Mutating a minibinder against a UPF0102 protein

The target is BWY18_00460, a UPF0102 family protein from an unclassified member of Candidatus Cloacimonadota.

Target sequence: MQNTETRNLFYTGEDLAANYLKRKGFTILERNYRIKGGEIDIIAQNEDTLIFVEVKTRKKHSMKMTLMNISYTKQKRISLTAERYINQYPENVKSKIRFDIIIVFFYYEDNTYSIKHLEDAFIPII

The starting design, a helical minibinder of 82 residues: DLEEDKEMLKLLEIIFKDEDDEEFKKKAKAAAKAIKKVAKENGLDPEEFAFDPNNLDDIAIKMWKAYNRLQALYIKKLKEKQ

This is the structural model for those sequences.
Amino acid sequence: MQNTETRNLFYTGEDLAANYLKRKGFTILERNYRIKGGEIDIIAQNEDTLIFVEVKTRKKHSMKMTLMNISYTKQKRISLTAERYINQYPENVKSKIRFDIIIVFFYYEDNTYSIKHLEDAFIPII
Amino acid sequence: DLEEDKEMLKLLEIIFKDEDDEEFKKKAKAAAKAIKKVAKENGLDPEEFAFDPNNLDDIAIKMWKAYNRLQALYIKKLKEKQ
Repeated sequence: MQNTETRNLFYTGEDLAANYLKRKGFTILERNYRIKGGEIDIIAQNEDTLIFVEVKTRKKHSMKMTLMNISYTKQKRISLTAERYINQYPENVKSKIRFDIIIVFFYYEDNTYSIKHLEDAFIPII
Repeated sequence: DLEEDKEMLKLLEIIFKDEDDEEFKKKAKAAAKAIKKVAKENGLDPEEFAFDPNNLDDIAIKMWKAYNRLQALYIKKLKEKQ
């Protein structure tokens, strides 16, 4: 079910995703964590789960088209970047590790947005 | 069976590329039982890939997740045979 909210022009899709995760009880550990060859948009955790989040921003609501653009290559780069994070910050590793996608749909005509959170969207590639 | 897995991945790719929403829904519905069977044979919970046939977003999400999981497992199986 889709919820729409009035868009604040000073917030990016990534900002909206981070705020959404905070409302869901996650603590944001990193934003735009980068290594050579990869980046993760948001790294967050709750009591038992560490999540690695890719944020997609779309102007047109098309779930199928949005998902088609999240390629195997992208999933692999995220997986390798997450492995680097885990090795660098082993103290942040939880009993569960999850790879999520948050899609922010902007609705230009009435200046609103909605969020779709795909929990456990893919398993790590290598 | 590696050939069955490969054929399922090809089928999912074909269905996902259909630009007509009603054809996409029809093909996804027709493939639902086979997706669950291949998922179960690969040790996945087939109910994780059950979808609401009247909800385009739910269909797209569940089929995309099934594709990702089956593709990852298929690649792993290929590497283990080398």

The site on the target combines helix residues, including M63, K64, L67, Y72 and Q75, with strand residues such as I101 and L118. Loops contribute H61, I70 and the stretch from E119 to I123. The binder meets this surface mainly with its third helix, while residues in and between its first two helices gather around target K64.

Every structure here is a model, and each effect on binding comes from a calculation rather than an experiment. Each mutant is built on the running best, initially the starting design, and compared with it. All mutations are in the binder.

What do A72V and I75L, both in the third helix, do together?

Result: The pair is predicted to leave binding about the same. Binder A72 only grazes target I123, whereas valine rests against both I123 and I125. Leucine at 75 meets target Y72 as isoleucine does. Binder N68 loses its packing with target F122, which may offset the added contact. Neither mutation is kept.

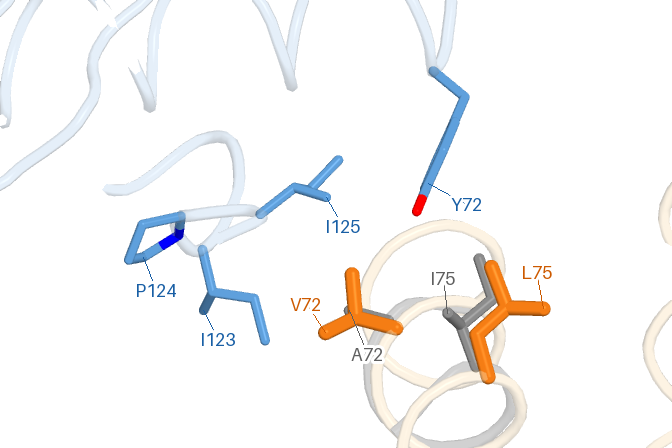
A72V and I75L near target Y72, I123, P124 and I125, with old side chains in gray, new ones in orange and target residues in blue. Dashes in these pictures mark polar contacts in a single prediction; the text follows the consensus of the predictions, so the two can differ.

Does D18E, in the loop after the first helix, change anything?

Result: No real change in binding is predicted. Binder residue 18 hydrogen-bonds to target K64 through its backbone, so a longer acidic side chain can leave that bond intact. Binder D57 stops packing against target H61, at no evident cost. The running best stays.

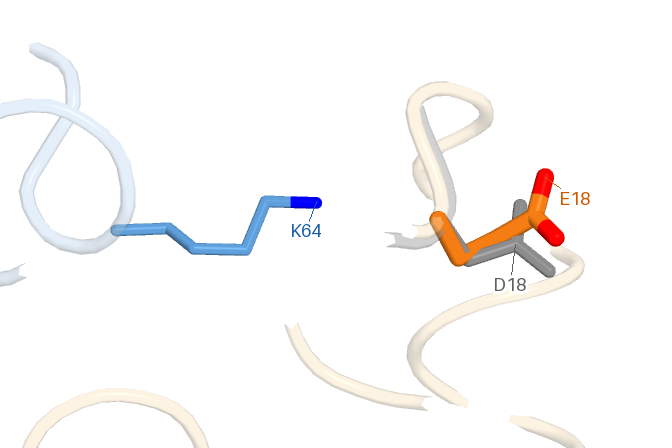
D18E beside target K64.

What happens with D57H, early in the third helix?

Result: This mutation is predicted to weaken binding greatly and is dropped. Binder D57 hydrogen-bonds to target H61 and lies against H61 and M63, but histidine retains only the M63 contact. Elsewhere, binder A60 loses touch with target K64, while binder K17 reaches target M68. Losing a small, charged partner for target H61 is a plausible cause.

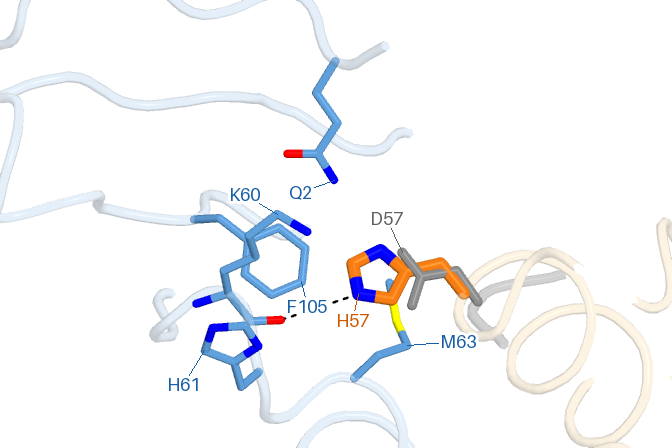
D57H with target H61, M63 and F105 among its neighbours.

How does W64F, in the middle of the third helix, fare?

Result: W64F is predicted to strengthen binding. Tryptophan sits against target L67, I70, I101 and A121 and hydrogen-bonds to the backbone of L67. Phenylalanine gives up that bond but keeps L67, I70 and I101, and binder K65 takes over the contact with target A121. The smaller, wholly nonpolar ring may fit this hydrophobic patch more comfortably. This mutant becomes the running best.

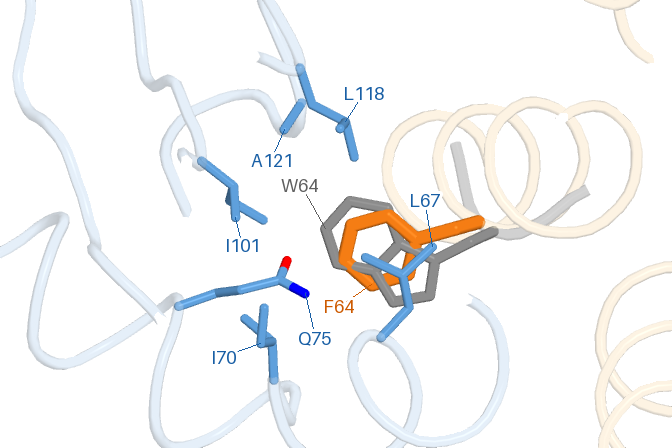
W64F among target L67, I70, Q75, I101, L118 and A121.

What does Q71R do, farther along the same helix?

Result: Predicted binding hardly moves. Arginine lies against target Y72, as glutamine does, and adds a hydrogen bond to target Q75. Binder R69 also picks up contact with target I123. These additions bring no clear benefit, so the running best is unchanged.

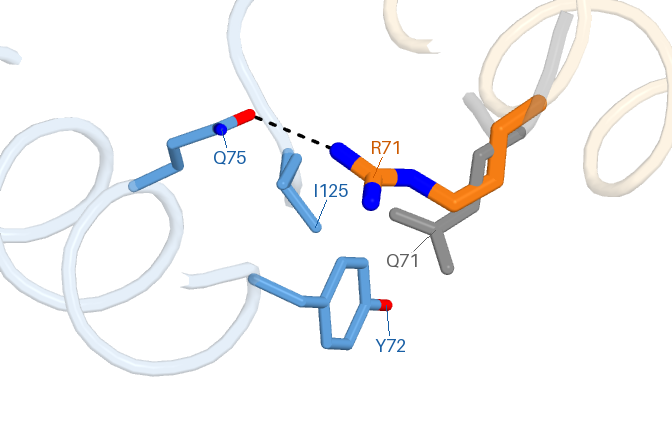
Q71R near target Y72, Q75 and I125.

What if D57M puts a flexible, nonpolar side chain in the third helix?

Result: The mutation is predicted to weaken binding. Methionine touches more of the target, reaching H61 and K116 as well as M63, but it loses aspartate's hydrogen bond to H61. Broader packing apparently cannot replace that polar interaction, and binder D57 stays.

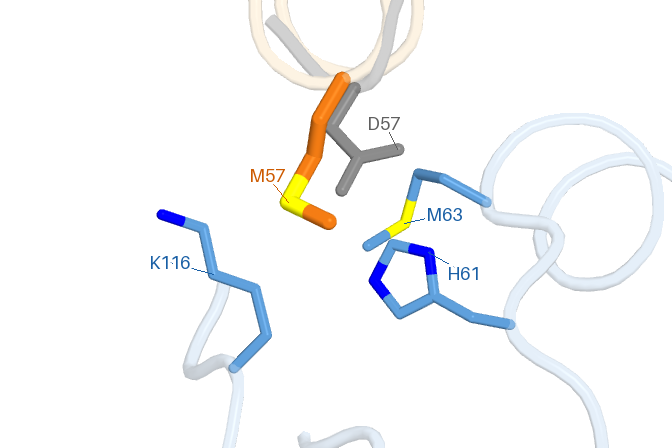
D57M with target H61, M63 and K116.

What comes of pairing E19W in the loop with D57N in the third helix?

Result: Together they are predicted to weaken binding, and both are discarded. Tryptophan at 19, like glutamate, only brushes target K64. Asparagine at 57 stays against target M63 but loses the hydrogen bond to target H61, despite being close to aspartate in size. That points toward D57N, although neither mutation is tested alone.

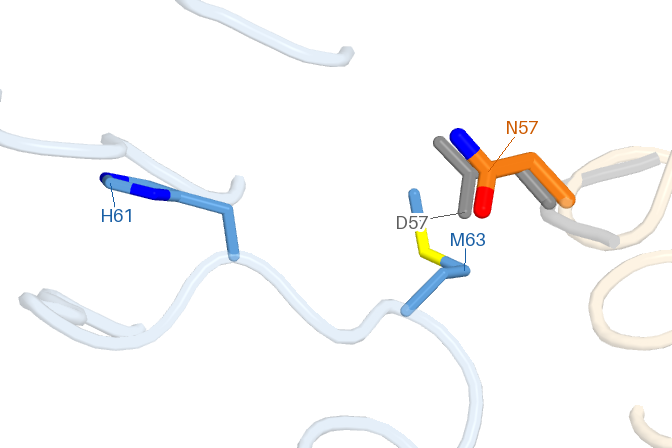
D57N beside target H61 and M63.

Does reversing a loop charge with E19R matter?

Result: Binding is expected to stay much as it is. Binder E19 makes only glancing contact with target K64, while arginine settles against target M65. This position seems peripheral, with little depending on its charge. The mutation is not carried forward.

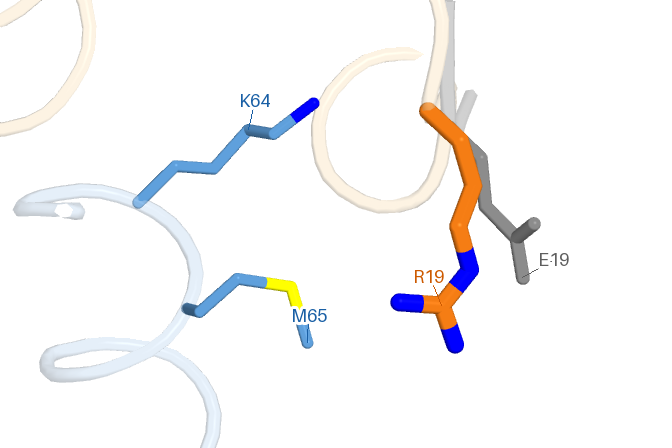
E19R near target K64 and M65.

What is the effect of F24L, in the second helix?

Result: The prediction is for essentially unchanged binding. Leucine rests against target K64 just as phenylalanine does. Lysine has a long hydrocarbon stem, and either nonpolar side chain can probably cover it. The running best keeps F24.

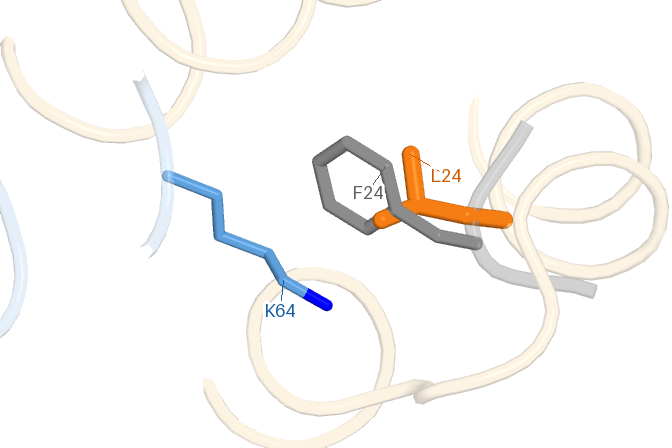
F24L next to target K64.

How does the third helix respond to D57W?

Result: Tryptophan here is predicted to weaken binding sharply. It spreads over target H61, M63, F105 and K116 without the hydrogen bond to H61. Binder D21 gains a salt bridge to target K64, but binder A60, F64 and K65 lose contact with target K64, I70 and A121, respectively. The bulky ring may both remove a useful bond and unsettle the helix. It is rejected.

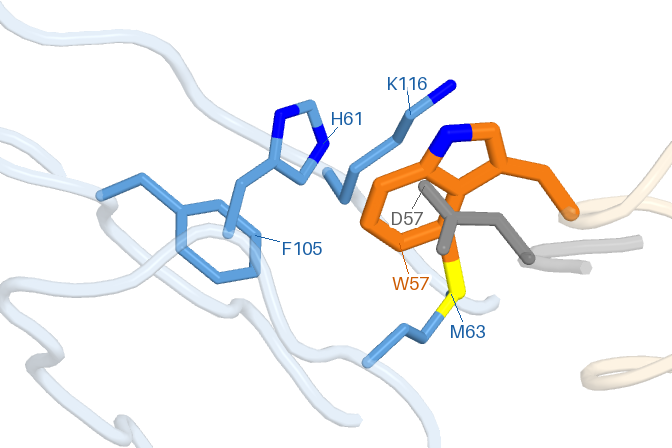
D57W among target H61, M63, F105 and K116.

What about I75V, which trims a side chain late in the third helix?

Result: It makes no appreciable difference to predicted binding. Valine is a carbon smaller than isoleucine yet still reaches target Y72, suggesting that the extra bulk contributes little. The binder keeps I75.

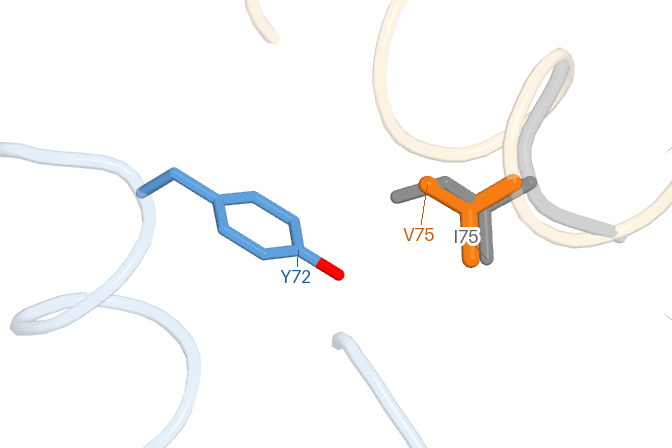
I75V beside target Y72.

What happens when D57L and N68Q change the third helix together?

Result: This combination is predicted to weaken binding severely and is set aside. In the running best, binder D57 hydrogen-bonds to target H61, while binder N68 bonds to target Q75 and the A121 backbone and leans on target F122. The mutant cannot be placed reliably on the target, so its contacts are unknown. Leucine cannot make aspartate's bond, and the longer glutamine may not reproduce asparagine's geometry, but their effects cannot be separated.

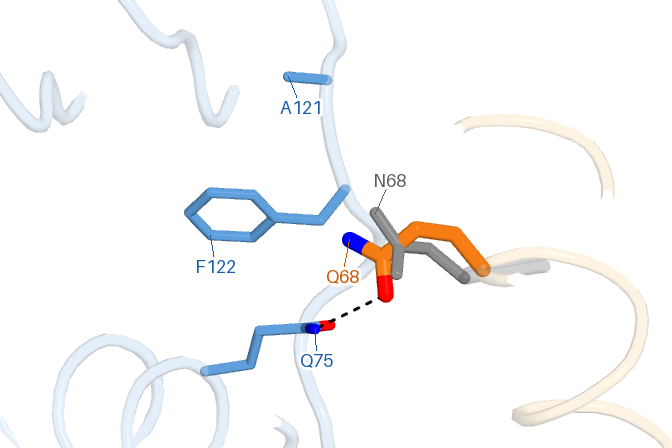
N68Q with target Q75, A121 and F122.

Does Q71L, a polar-to-nonpolar swap in the third helix, make a difference?

Result: Computed binding stays about level. Leucine lies against target Y72, as glutamine and arginine do, so that ring seems to accept quite different neighbours. The running best is retained.

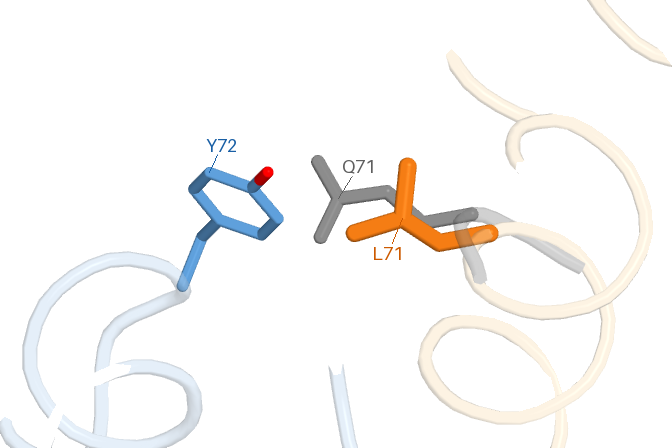
Q71L next to target Y72.

How do K65F and Q71R fare together in the third helix?

Result: The two are predicted to strengthen binding. Binder K65 hydrogen-bonds to the backbone of target E119 and touches target A121. Phenylalanine loses the bond, keeps A121 and adds target L118, while arginine at 71 preserves the contact with target Y72. Because Q71R alone makes little difference to the same design, K65F is the likely source of the gain, perhaps by covering nonpolar surface better than lysine. Both mutations enter the running best.

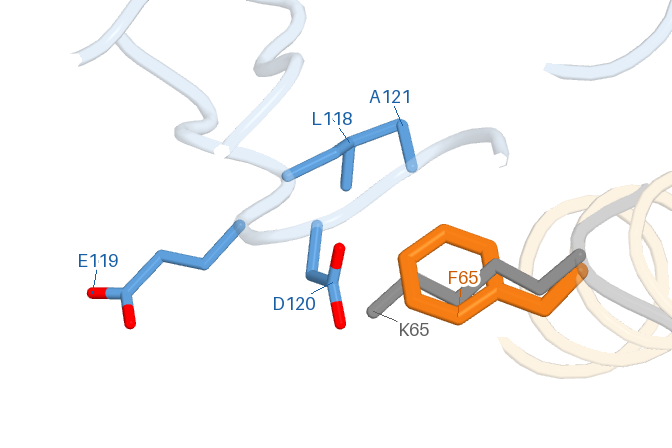
K65F near target L118, E119, D120 and A121.

What follows from D21N in the second helix combined with A60E in the third?

Result: The pair is predicted to weaken binding greatly, and neither is kept. Binder D21 only skims target K64, and asparagine there has no consistent partner. Glutamate at 60 keeps alanine's contacts with target M63 and K64 and adds a hydrogen bond to the K64 backbone. However, binder D57 loses both its bond and its packing with target H61. A larger, negatively charged neighbour one turn away may displace the aspartate, though A60E is not tested alone.

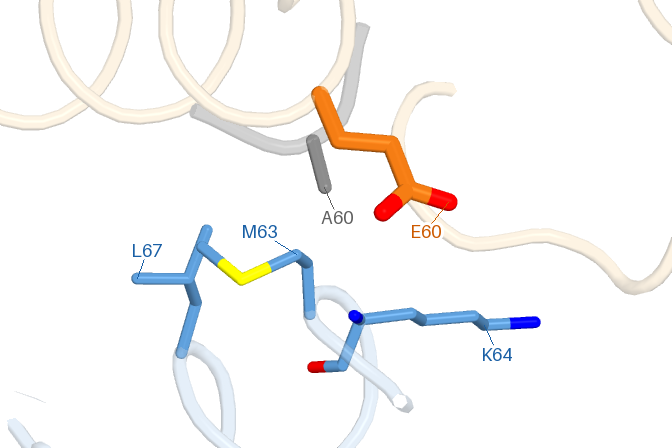
A60E with target M63, K64 and L67.

What does the loop mutation D18E do on the current running best?

Result: Once more, binding is predicted to be largely unaffected. Glutamate makes the same backbone hydrogen bond to target K64 as aspartate, consistent with side-chain length mattering little here. Binder D18 remains.

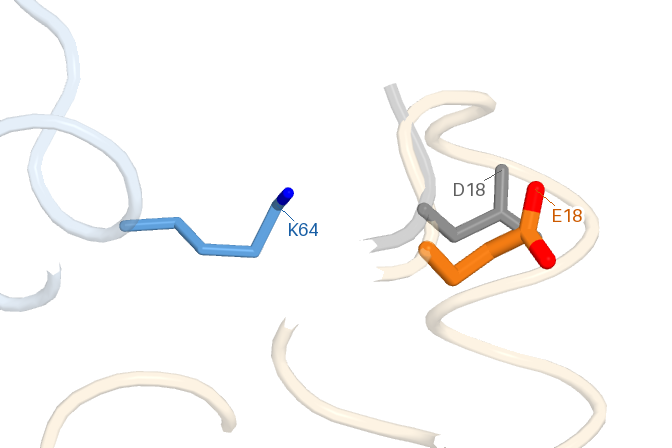
D18E next to target K64.

How does F64H, an exchange of rings midway along the third helix, turn out?

Result: Histidine is predicted to weaken binding by a wide margin. Binder F64 nestles against target L67, I70 and I101, whereas histidine reaches only L67. Binder D57 also stops packing against target H61. The smaller, more polar ring probably suits this hydrophobic patch poorly, and the running best keeps F64.

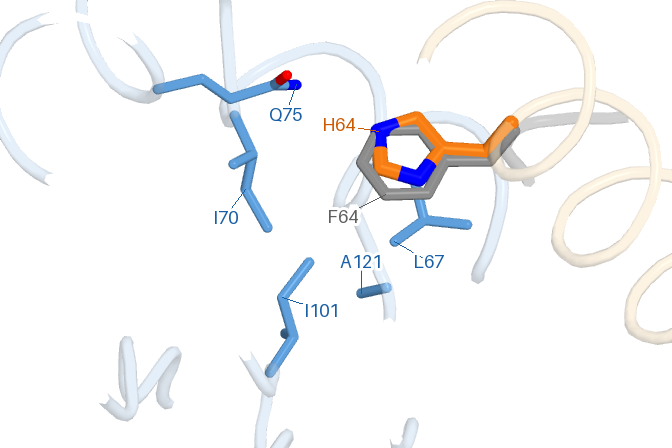
F64H among target L67, I70, Q75, I101 and A121.

The best design overall carries W64F, K65F and Q71R. It is predicted to bind more strongly than the starting design, and its interface is modelled with confidence.

Final sequence: DLEEDKEMLKLLEIIFKDEDDEEFKKKAKAAAKAIKKVAKENGLDPEEFAFDPNNLDDIAIKMFFAYNRLRALYIKKLKEKQ

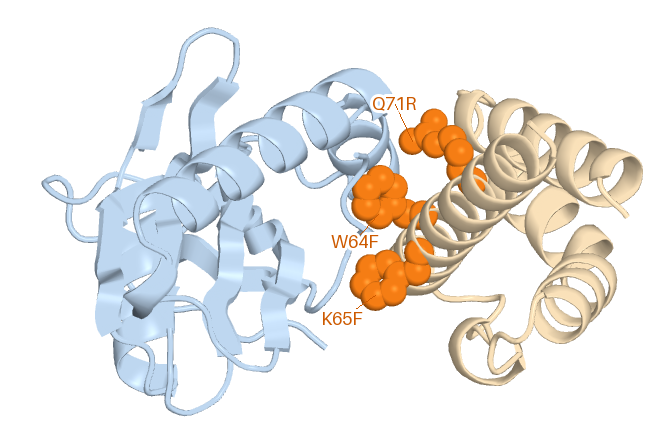
The final complex, with the target in pale blue, the binder in pale orange and the side chains changed by W64F, K65F and Q71R as orange spheres.

What does this target want from a binder?

The predictions favor a helix with a nonpolar centre flanked by specific polar contacts. At binder position 64, phenylalanine suits target L67, I70 and I101 better than tryptophan or histidine does. A second phenylalanine at 65, tested only alongside R71, appears to help by covering target L118 and A121. Aspartate is favored at 57, where it hydrogen-bonds to target H61: every mutant replacing it is predicted to bind more weakly.

The best model also keeps a small A60 and a nonpolar I61 against target M63, N68 bonded to target Q75, and R69 in a salt bridge with target D120, though none of these is varied alone. Binder positions 18, 19, 24, 71, 72 and 75 look more tolerant. The predictions argue against replacing D57, putting a small polar ring at 64 and, less certainly, placing a long acidic side chain at 60.